Side-chain substitutions in a nanobody against the YjcQ protein

The target was the YjcQ protein from Veillonellaceae: MAKDDYHVIVYYLLSYLYYCLKHGIRPESKYLSLAEYPVKINEEYLAFIYTELLRKGFIAGVICGTVSVLGKGAVPVIKSYENTQITADGIEYLEHNGTMAKVWKAIQESGGLMLQLINAFQ

The starting nanobody, numbered sequentially rather than by an antibody scheme, was: EVQLVESGGGVVQPGGSLRLSCAASGFTISIHIMYWYRQAAGIERELIATIFGSGGVDYVDSVKGRFTISRDNSENTMYLQMNSLRAEDTGLYYCARPDSHTSADNYWGQGTLVTVSS

This is the structural model for those sequences.
């Protein structure tokens, strides 16, 4: 699976948020924004992913919206990460969903920076 | 309390440079999308630059290539480097961040005045 695959990014985000929840740590913007991610992720794509996680009830607290930029019209953005948390449904999805298990197996097989990053959240 | 304080405005000649600062307090600057706006006399405020939590940036066409938005997370401060200034860049410059209670509004600084004149 590519590092920019939707499911890989979902696995990364839920893993990080669950780690933060378990350890009483406030999530950091560098991880939530994917600034520390092994590859650069398009901002509109990341906003789509956050919006989908909110809609599915896997996370809560993040503020998404739009801004007018460069005469492009309304561009989807993440306005604030401040209160981002995983939900119980998000934990269930992370731990028991077959696609998440396939993603984890693929990360273990490929290794590298992605595995190092995910292992830091264990 | 959320506070934004702009500084670095002044009078410069066309072709000159200025660096504006936006000191943030009451929140971590990188946890929110952050904006620079400008307002010329008699005109609505115009979004000119955006910095995302990731560090990604975007600009309005009229400033692209001349202005650079950046952030220093250790100083909790956002910057706007303005080069090749033109008379049309004259105005009051504001930094802003979204109001987490309404999606239609922002927290604003008081602004810093930039005057480009010969």
């Amino acid at each position: 699976m590519a590092k920019d695959d939707y499911h890989v990014i979902v696995y990364y985000l839920l893993s990080y948020l669950y780690y933060c929840l378990k350890h009483g740590i406030r999530p950091e913007s560098k991880y939530l924004s994917l600034a520390e991610y092994p590859v650069k992720i398009n901002e509109e794509y990341l906003a789509f992913i956050y919006t989908e996680l909110l809609r599915k009830g896997f996370i809560a607290g993040v503020i998404c919206g739009t801004v007018s930029v460069l005469g492009k019209g309304a561009v989807p953005v993440i306005k604030s990460y401040e209160n981002t948390q995983i939900t119980a449904d998000g934990i269930e999805y992370l731990e028991h969903n077959g696609t998440m298990a396939k993603v984890w197996k693929a990360i273990q097989e490929s290794g590298g920076l992605m595995l190092q990053l995910i292992n830091a959240f264990q | 309390e959320v506070q934004l304080v702009e500084s670095g405005g002044g009078v410069v000649q066309p072709g000159g440079s200025l660096r504006l600062s936006c000191a943030a307090s009451g929140f971590t600057i990188s946890i929110h999308i952050m904006y620079w706006y400008r307002q010329a006399a008699g005109i609505e405020r115009e979004l000119i630059a955006t910095i995302f939590g990731s560090g990604g940036v975007d600009y309005v066409d009229s400033v692209k290539g001349r202005f650079t938005i950046s952030r220093d997370n250790s100083e909790n401060t956002m910057y706007l480097q303005m080069n090749s200034l033109r008379a049309e860049d004259t105005g009051l410059y504001y930094c802003a961040r979204p109001d987490s209670h309404t999606s239609a509004d922002n927290y604003w600084g008081q602004g810093t005045l930039v005057t480009v004149s010969s």

Every structure and every effect on binding described here was predicted by computation, and none was measured.

We began with p.Ile33Tyr in the binder's CDR1, which showed a large loss of predicted affinity in comparison to the starting design, our incumbent. Ile33 had rested against Val77 and Lys79 on a target strand, with a hydrogen bond between its backbone and that of Lys79. With tyrosine, the binder could not be placed reliably. Perhaps the ring was too bulky for a spot where the two backbones ran so close.

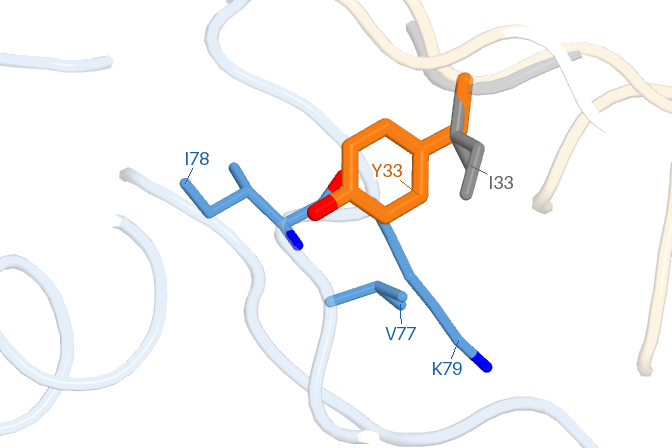
Binder p.Ile33Tyr overlaid on the incumbent's pose, with the old side chain gray, the new one orange, and target Val77, Ile78 and Lys79 blue. In every panel, a dashed line is a polar contact in that particular model; the description keeps to bonds found in a majority of the models.

At the same position, p.Ile33Arg seemed strongly unfavorable to predicted binding. Again, no dependable model of the complex emerged. Arginine would have brought a long, positively charged side chain beside the target's Lys79, probably a poor replacement for isoleucine's compact hydrocarbon.

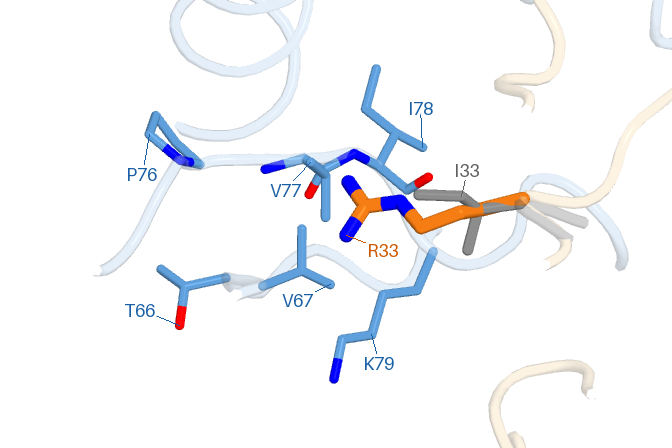
Binder p.Ile33Arg overlaid on the incumbent's pose, near target Val67, Val77 and Lys79.

Benchmarked against the incumbent, the p.Ile31Phe variant ranked higher for predicted binding and was carried forward. Like isoleucine, this CDR1 phenylalanine touched the target's Ser29, Tyr81 and Glu82 and made a main-chain hydrogen bond with Tyr81. Elsewhere, binder His32 stopped packing against target Glu82, and binder Asp58 against target Val69. The contacts alone did not explain the gain, although a broad ring may have filled the same space more fully.

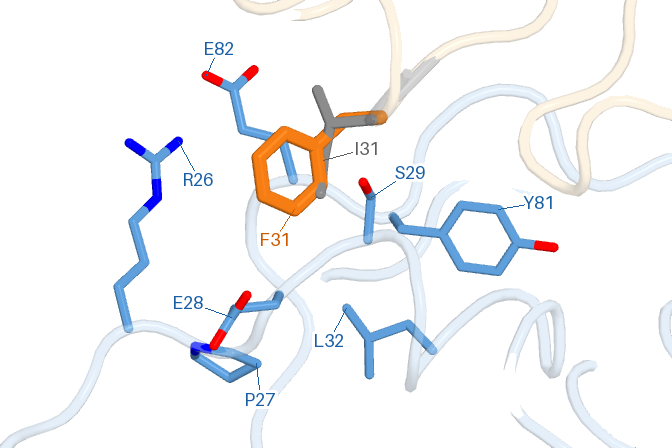
Binder p.Ile31Phe among target Arg26, Ser29, Tyr81 and Glu82.

When p.Phe31Gly/p.Ile33Pro was set against the new incumbent, its modelled binding was far inferior. Both original residues had combined side-chain packing with a bond to the target's backbone, and the variant had no trustworthy pose. Glycine removed the ring, while proline removed a backbone amide hydrogen and constrained the chain. Either could have been responsible.

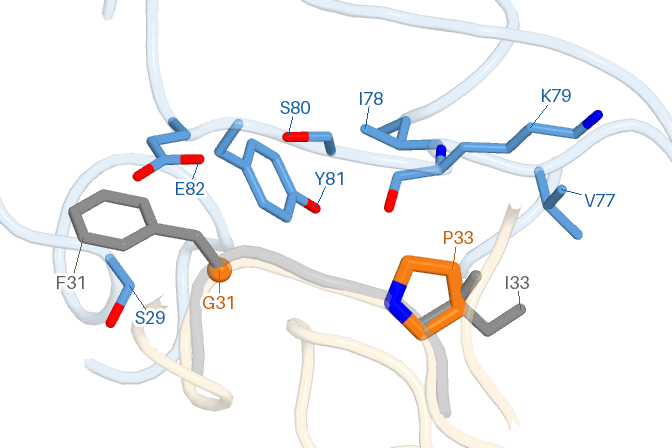
Binder p.Phe31Gly/p.Ile33Pro overlaid on the incumbent's pose, with target Ser29, Val77, Lys79 and Tyr81.

Were the binder to take on p.His32Gln/p.Gly56Tyr, the predicted result would be a large loss of binding. His32 in CDR1 had hydrogen-bonded to the target's Ser80 and Glu82 and leaned on Ser80, while Gly56 in CDR2 only grazed target Glu43. The variant's placement was uncertain, and we could not separate the cost of losing one ring from that of adding another.

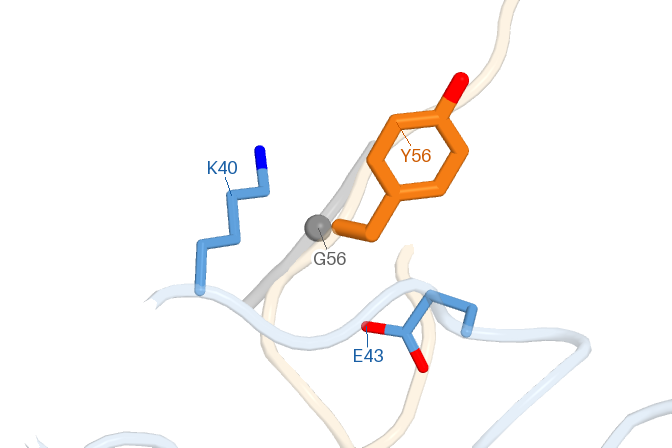
Binder p.Gly56Tyr overlaid on the incumbent's pose, beside target Lys40 and Glu43.

The next step compared p.His32Tyr with the incumbent, and the computed outcome was positive for binding. Tyrosine gave up the hydrogen bond to target Ser80 but kept one to Glu82, and it packed against both residues. Its larger ring plausibly covered more of this surface while still offering a polar partner to the carboxylate. Tyr32 joined Phe31 in the incumbent.

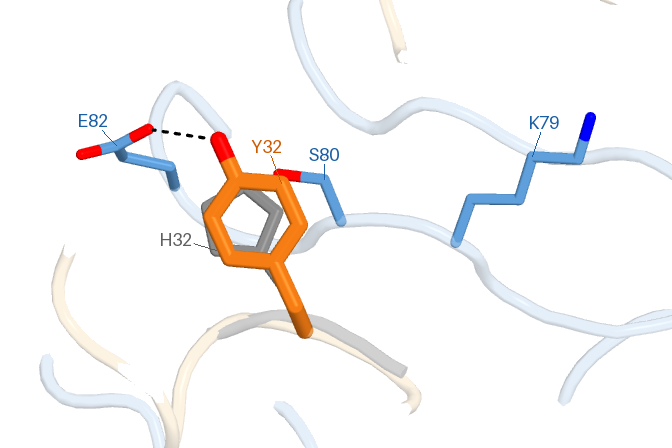
Binder p.His32Tyr beside target Lys79, Ser80 and Glu82.

Compared with that incumbent, the binder carrying p.Ser54Trp showed a steep fall in predicted affinity. In CDR2, Ser54 had touched target Ser33 and hydrogen-bonded to target Glu43, both in helices. Tryptophan preserved those interactions and added packing against Glu43, and binder Phe52 gained contact with target Val77. Nothing in those contacts accounted for the fall, but a bulky indole may have been ill suited to this polar spot.

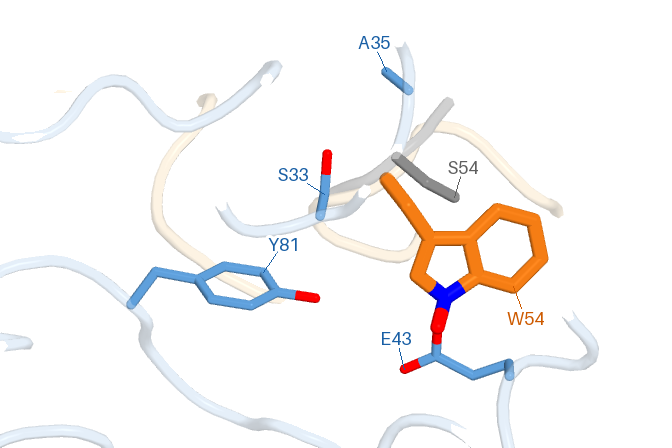
Binder p.Ser54Trp with target Ser33, Ala35, Glu43 and Tyr81.

Placed in the incumbent, p.Phe52Asn/p.Ser100Met appeared unfavorable to computed binding. In CDR2, Asn52 replaced the ring's packing against target Glu43 with a hydrogen bond. In CDR3, Met100 settled against target Ile63, which serine had scarcely reached, and the binder's framework Val60 picked up target Leu70. Losing the aromatic surface may have outweighed these additions, but neither substitution was tried alone.

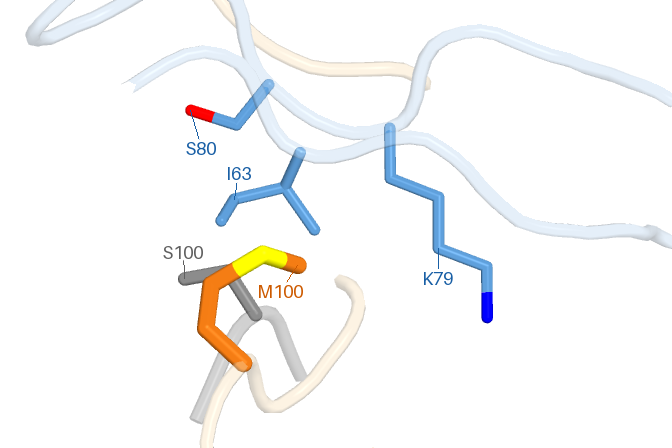
Binder p.Ser100Met near target Ile63, Lys79 and Ser80.

The p.Ile33Leu/p.Gly56Lys variant ranked below the incumbent for predicted binding. Leucine retained isoleucine's contacts with target Val77 and Lys79, including the backbone bond, and Lys56 hardly engaged target Glu43 despite their opposite charges. Binder Ser54 lost contact with target Ser33. Leucine's different branching or the loss of a flexible glycine could have been the cause.

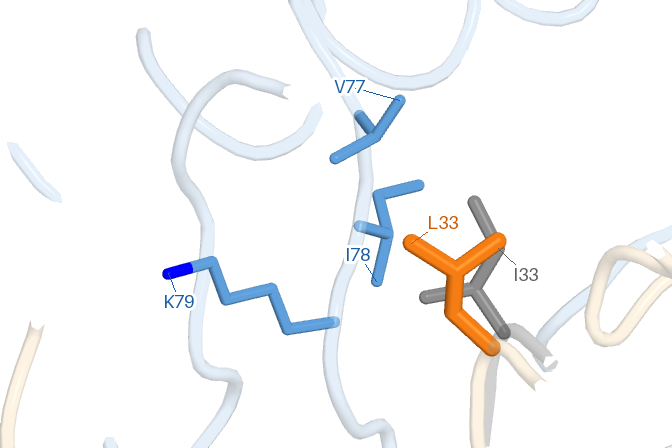
Binder p.Ile33Leu against target Val77, Ile78 and Lys79.

We then set p.Phe31Ser against the incumbent and found its predicted binding markedly inferior. Serine held the backbone bond to target Tyr81 and still touched Glu82, but the packing against Ser29 and Tyr81 was gone. A new backbone hydrogen bond from binder Ser30 to target Ser29 did not compensate. This suggested that position 31 needed a substantial nonpolar side chain as well as its backbone bond.

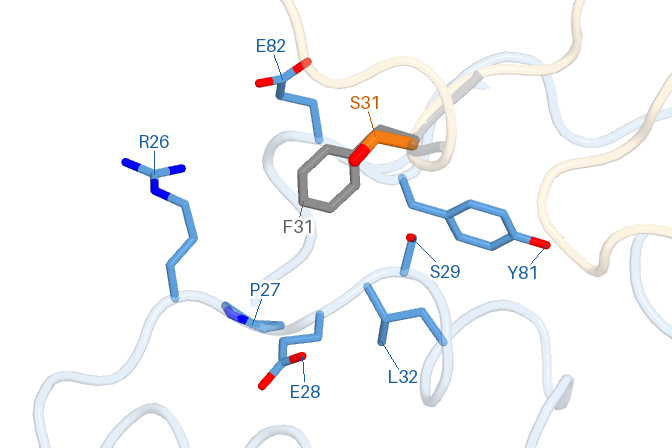
Binder p.Phe31Ser among target Arg26, Ser29, Tyr81 and Glu82.

Had the binder adopted p.Tyr32Leu, the expected result would have been much weaker binding. Tyrosine had lain across target Ser80 and Glu82, whereas the leucine variant gave no reliable arrangement to inspect. Leucine lacked both the flat ring and the hydrogen-bonding group that histidine and tyrosine offered, so hydrophobic bulk alone was apparently not enough here.

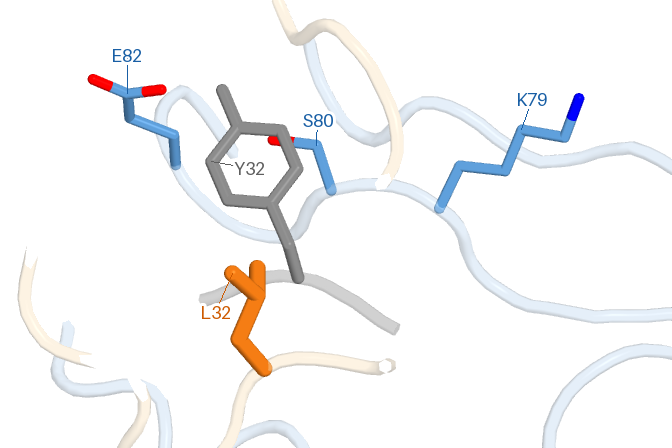
Binder p.Tyr32Leu beside target Lys79, Ser80 and Glu82.

For p.Ser100Thr, the computed comparison with the incumbent came out positive for binding. Where serine had only brushed the target's Ile63, threonine packed against it. The added methyl group probably let CDR3 reach this hydrophobic strand residue with little extra bulk. Thr100 was carried forward alongside Phe31 and Tyr32.

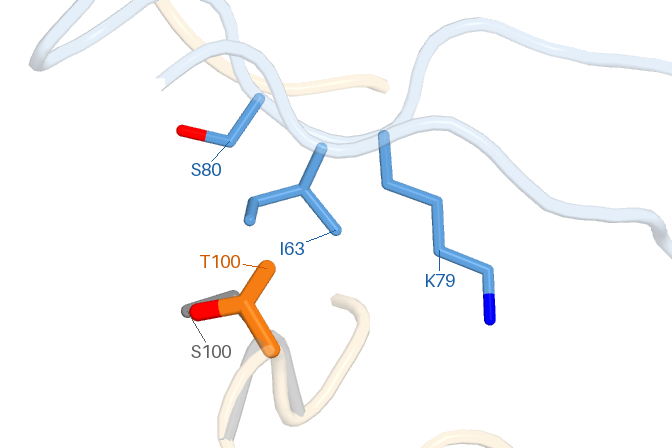
Binder p.Ser100Thr near target Ile63, Lys79 and Ser80.

Relative to the updated incumbent, the binder carrying p.Pro98Asp showed a loss of predicted affinity. Pro98 in CDR3 had rested against target Lys79, and aspartate formed a salt bridge with it instead. Binder Thr100 also reached Lys79, and binder Thr28 gained a hydrogen bond to target Arg26. However, the binder's Ile33 lost its backbone bond to Lys79, and its Tyr35 and Phe52 came away from target Val67 and Glu43, respectively. The charge pair seemed to come at the expense of the wider fit.

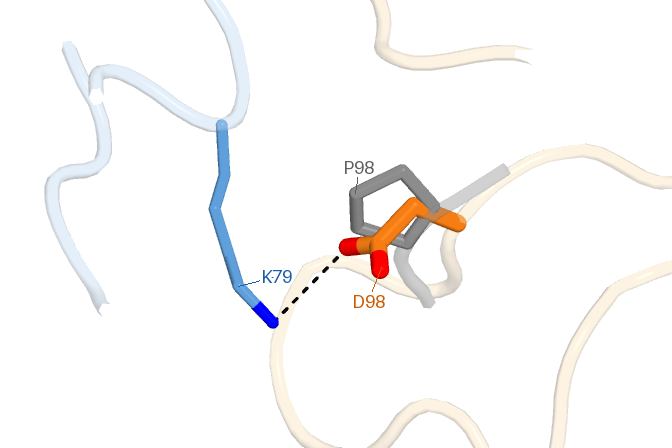
Binder p.Pro98Asp next to target Lys79.

In the following step, p.Ile33Glu seemed highly unfavorable to modelled binding. Glutamate maintained the contact with target Val77 and the backbone bond with Lys79, but it no longer packed against that lysine and formed no salt bridge with it. A carboxylate in a largely nonpolar contact probably paid for shedding water and received little in return.

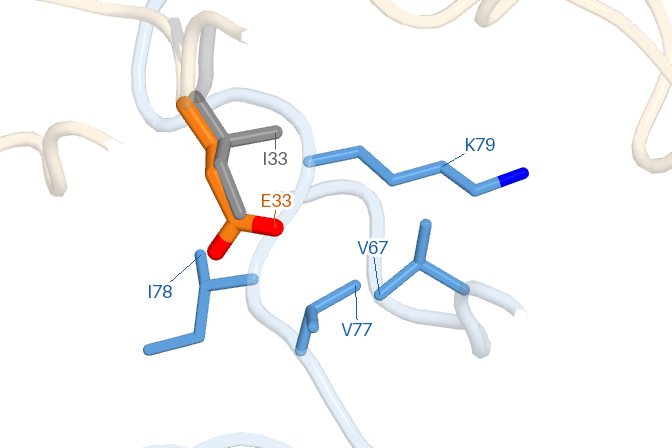
Binder p.Ile33Glu with target Val67, Val77, Ile78 and Lys79.

Judged against the incumbent, p.Phe31His ranked far lower for predicted binding. By now Phe31 touched the target's Arg26 as well as Ser29, Tyr81 and Glu82. Histidine kept the backbone bond to Tyr81 but packed only against Glu82, to which it also hydrogen-bonded. Binder Tyr32 lost its own bond to Glu82, while binder Ser30 gained a backbone bond to target Ser29. As with serine, a polar residue apparently could not replace the broad hydrophobic contact, even with a ring of its own.

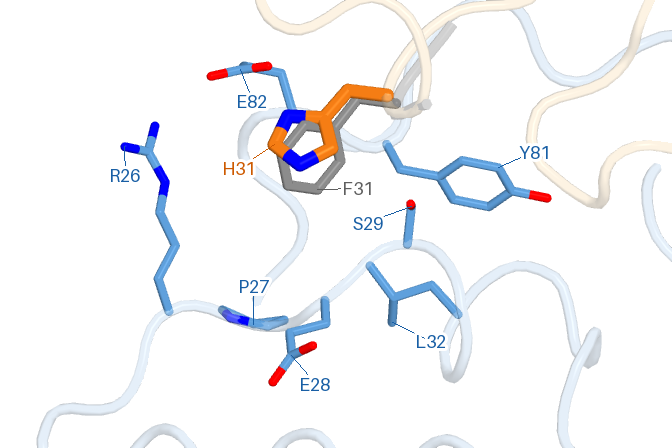
Binder p.Phe31His among target Arg26, Ser29, Tyr81 and Glu82.

With p.Ile33Val/p.Phe52Tyr set against the incumbent, predicted binding was superior, and both substitutions were kept. The smaller valine preserved isoleucine's packing against target Val77 and Lys79, along with the backbone bond. Tyr52 touched both Glu43 and Val77 of the target, where the incumbent's Phe52 had touched only Glu43. A shorter residue at 33 may have complemented a longer one at 52 around Val77, but the credit belonged to the pair.

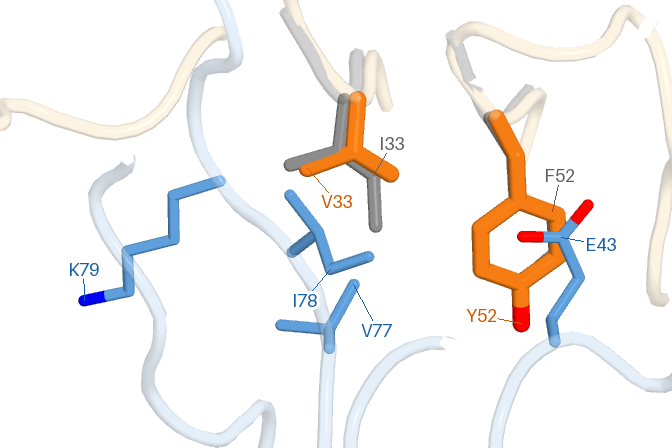
Binder p.Ile33Val/p.Phe52Tyr with target Glu43, Val77, Ile78 and Lys79.

Were this incumbent to take on p.Pro98Glu, the prediction was for a severe loss of binding. Glutamate retained proline's packing against target Lys79 and added a salt bridge. Yet the binder's Val33, Tyr52 and Ser54 lost their packing against the target's Val77, Glu43 and Ser33, respectively. Both acidic replacements had now disturbed contacts in other loops, suggesting that proline's rigidity helped seat the binder.

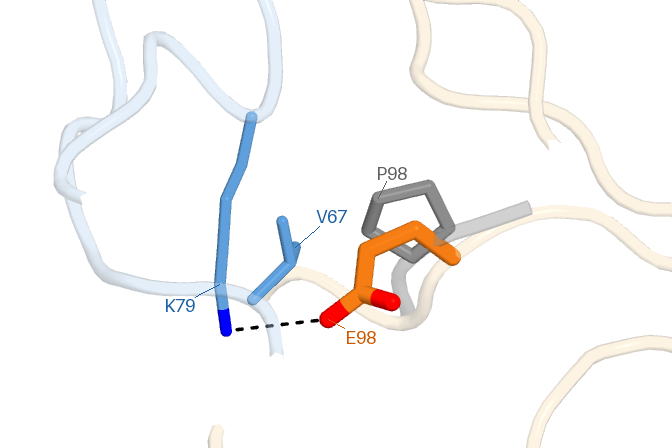
Binder p.Pro98Glu near target Val67 and Lys79.

For p.Thr100Val, the computed outcome was essentially flat for binding, and the incumbent stayed. Valine lay against target Ile63 just as threonine had. Exchanging the hydroxyl for a methyl group made little difference, which suggested that the small, branched shape mattered more than polarity.

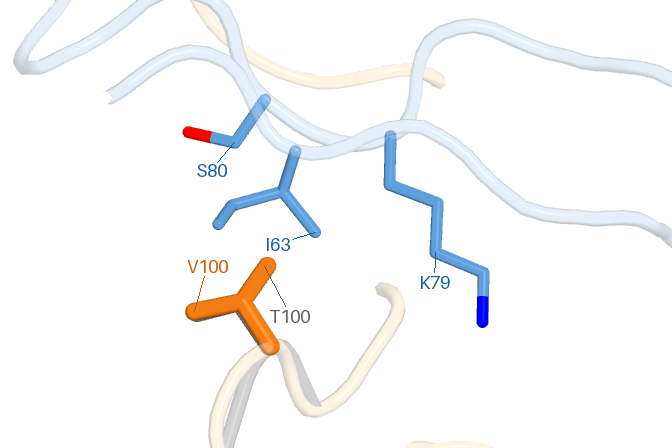
Binder p.Thr100Val near target Ile63, Lys79 and Ser80.

The best design overall carried p.Ile31Phe/p.His32Tyr/p.Ile33Val/p.Phe52Tyr/p.Ser100Thr. It ranked far above the start for predicted binding, and its interface was modelled with confidence.

Its sequence was: EVQLVESGGGVVQPGGSLRLSCAASGFTISFYVMYWYRQAAGIERELIATIYGSGGVDYVDSVKGRFTISRDNSENTMYLQMNSLRAEDTGLYYCARPDTHTSADNYWGQGTLVTVSS

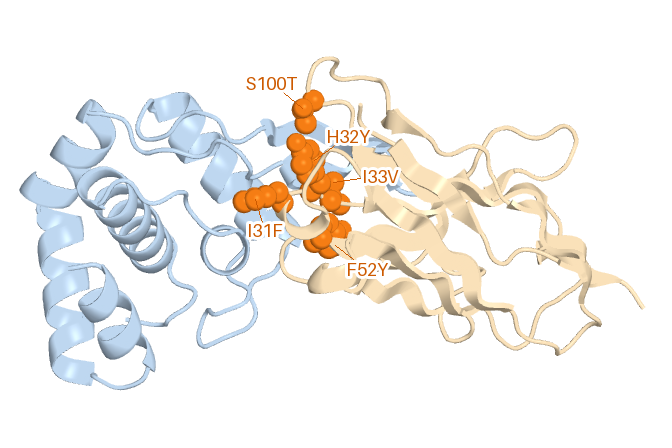
The whole final complex, with the target pale blue, the binder pale orange, and the side chains that differ from the start as orange spheres.

So what did this target want from a binder? The predictions favored an interface carried by binder positions 31 to 33, with backbone hydrogen bonds to the target's Lys79 and Tyr81. They preferred a large hydrophobic ring at 31, a ring able to hydrogen-bond with target Glu82 at 32, and a compact, beta-branched hydrocarbon at 33, where valine did best in partnership with tyrosine at 52. Around that core, they favored a small serine at 54, proline at 98, and threonine or valine at 100 to meet target Ile63. The binder's Ser30, Tyr35 and Ser103 also made contacts, but were never varied.

The predictions argued against small or polar residues at 31, leucine at 32, bulky or charged residues at 33, tryptophan at 54, and acids at 98. A salt bridge to target Lys79 did not pay when the surrounding fit suffered. The favored substitutions were modest changes of size and shape that left the backbone pairing intact.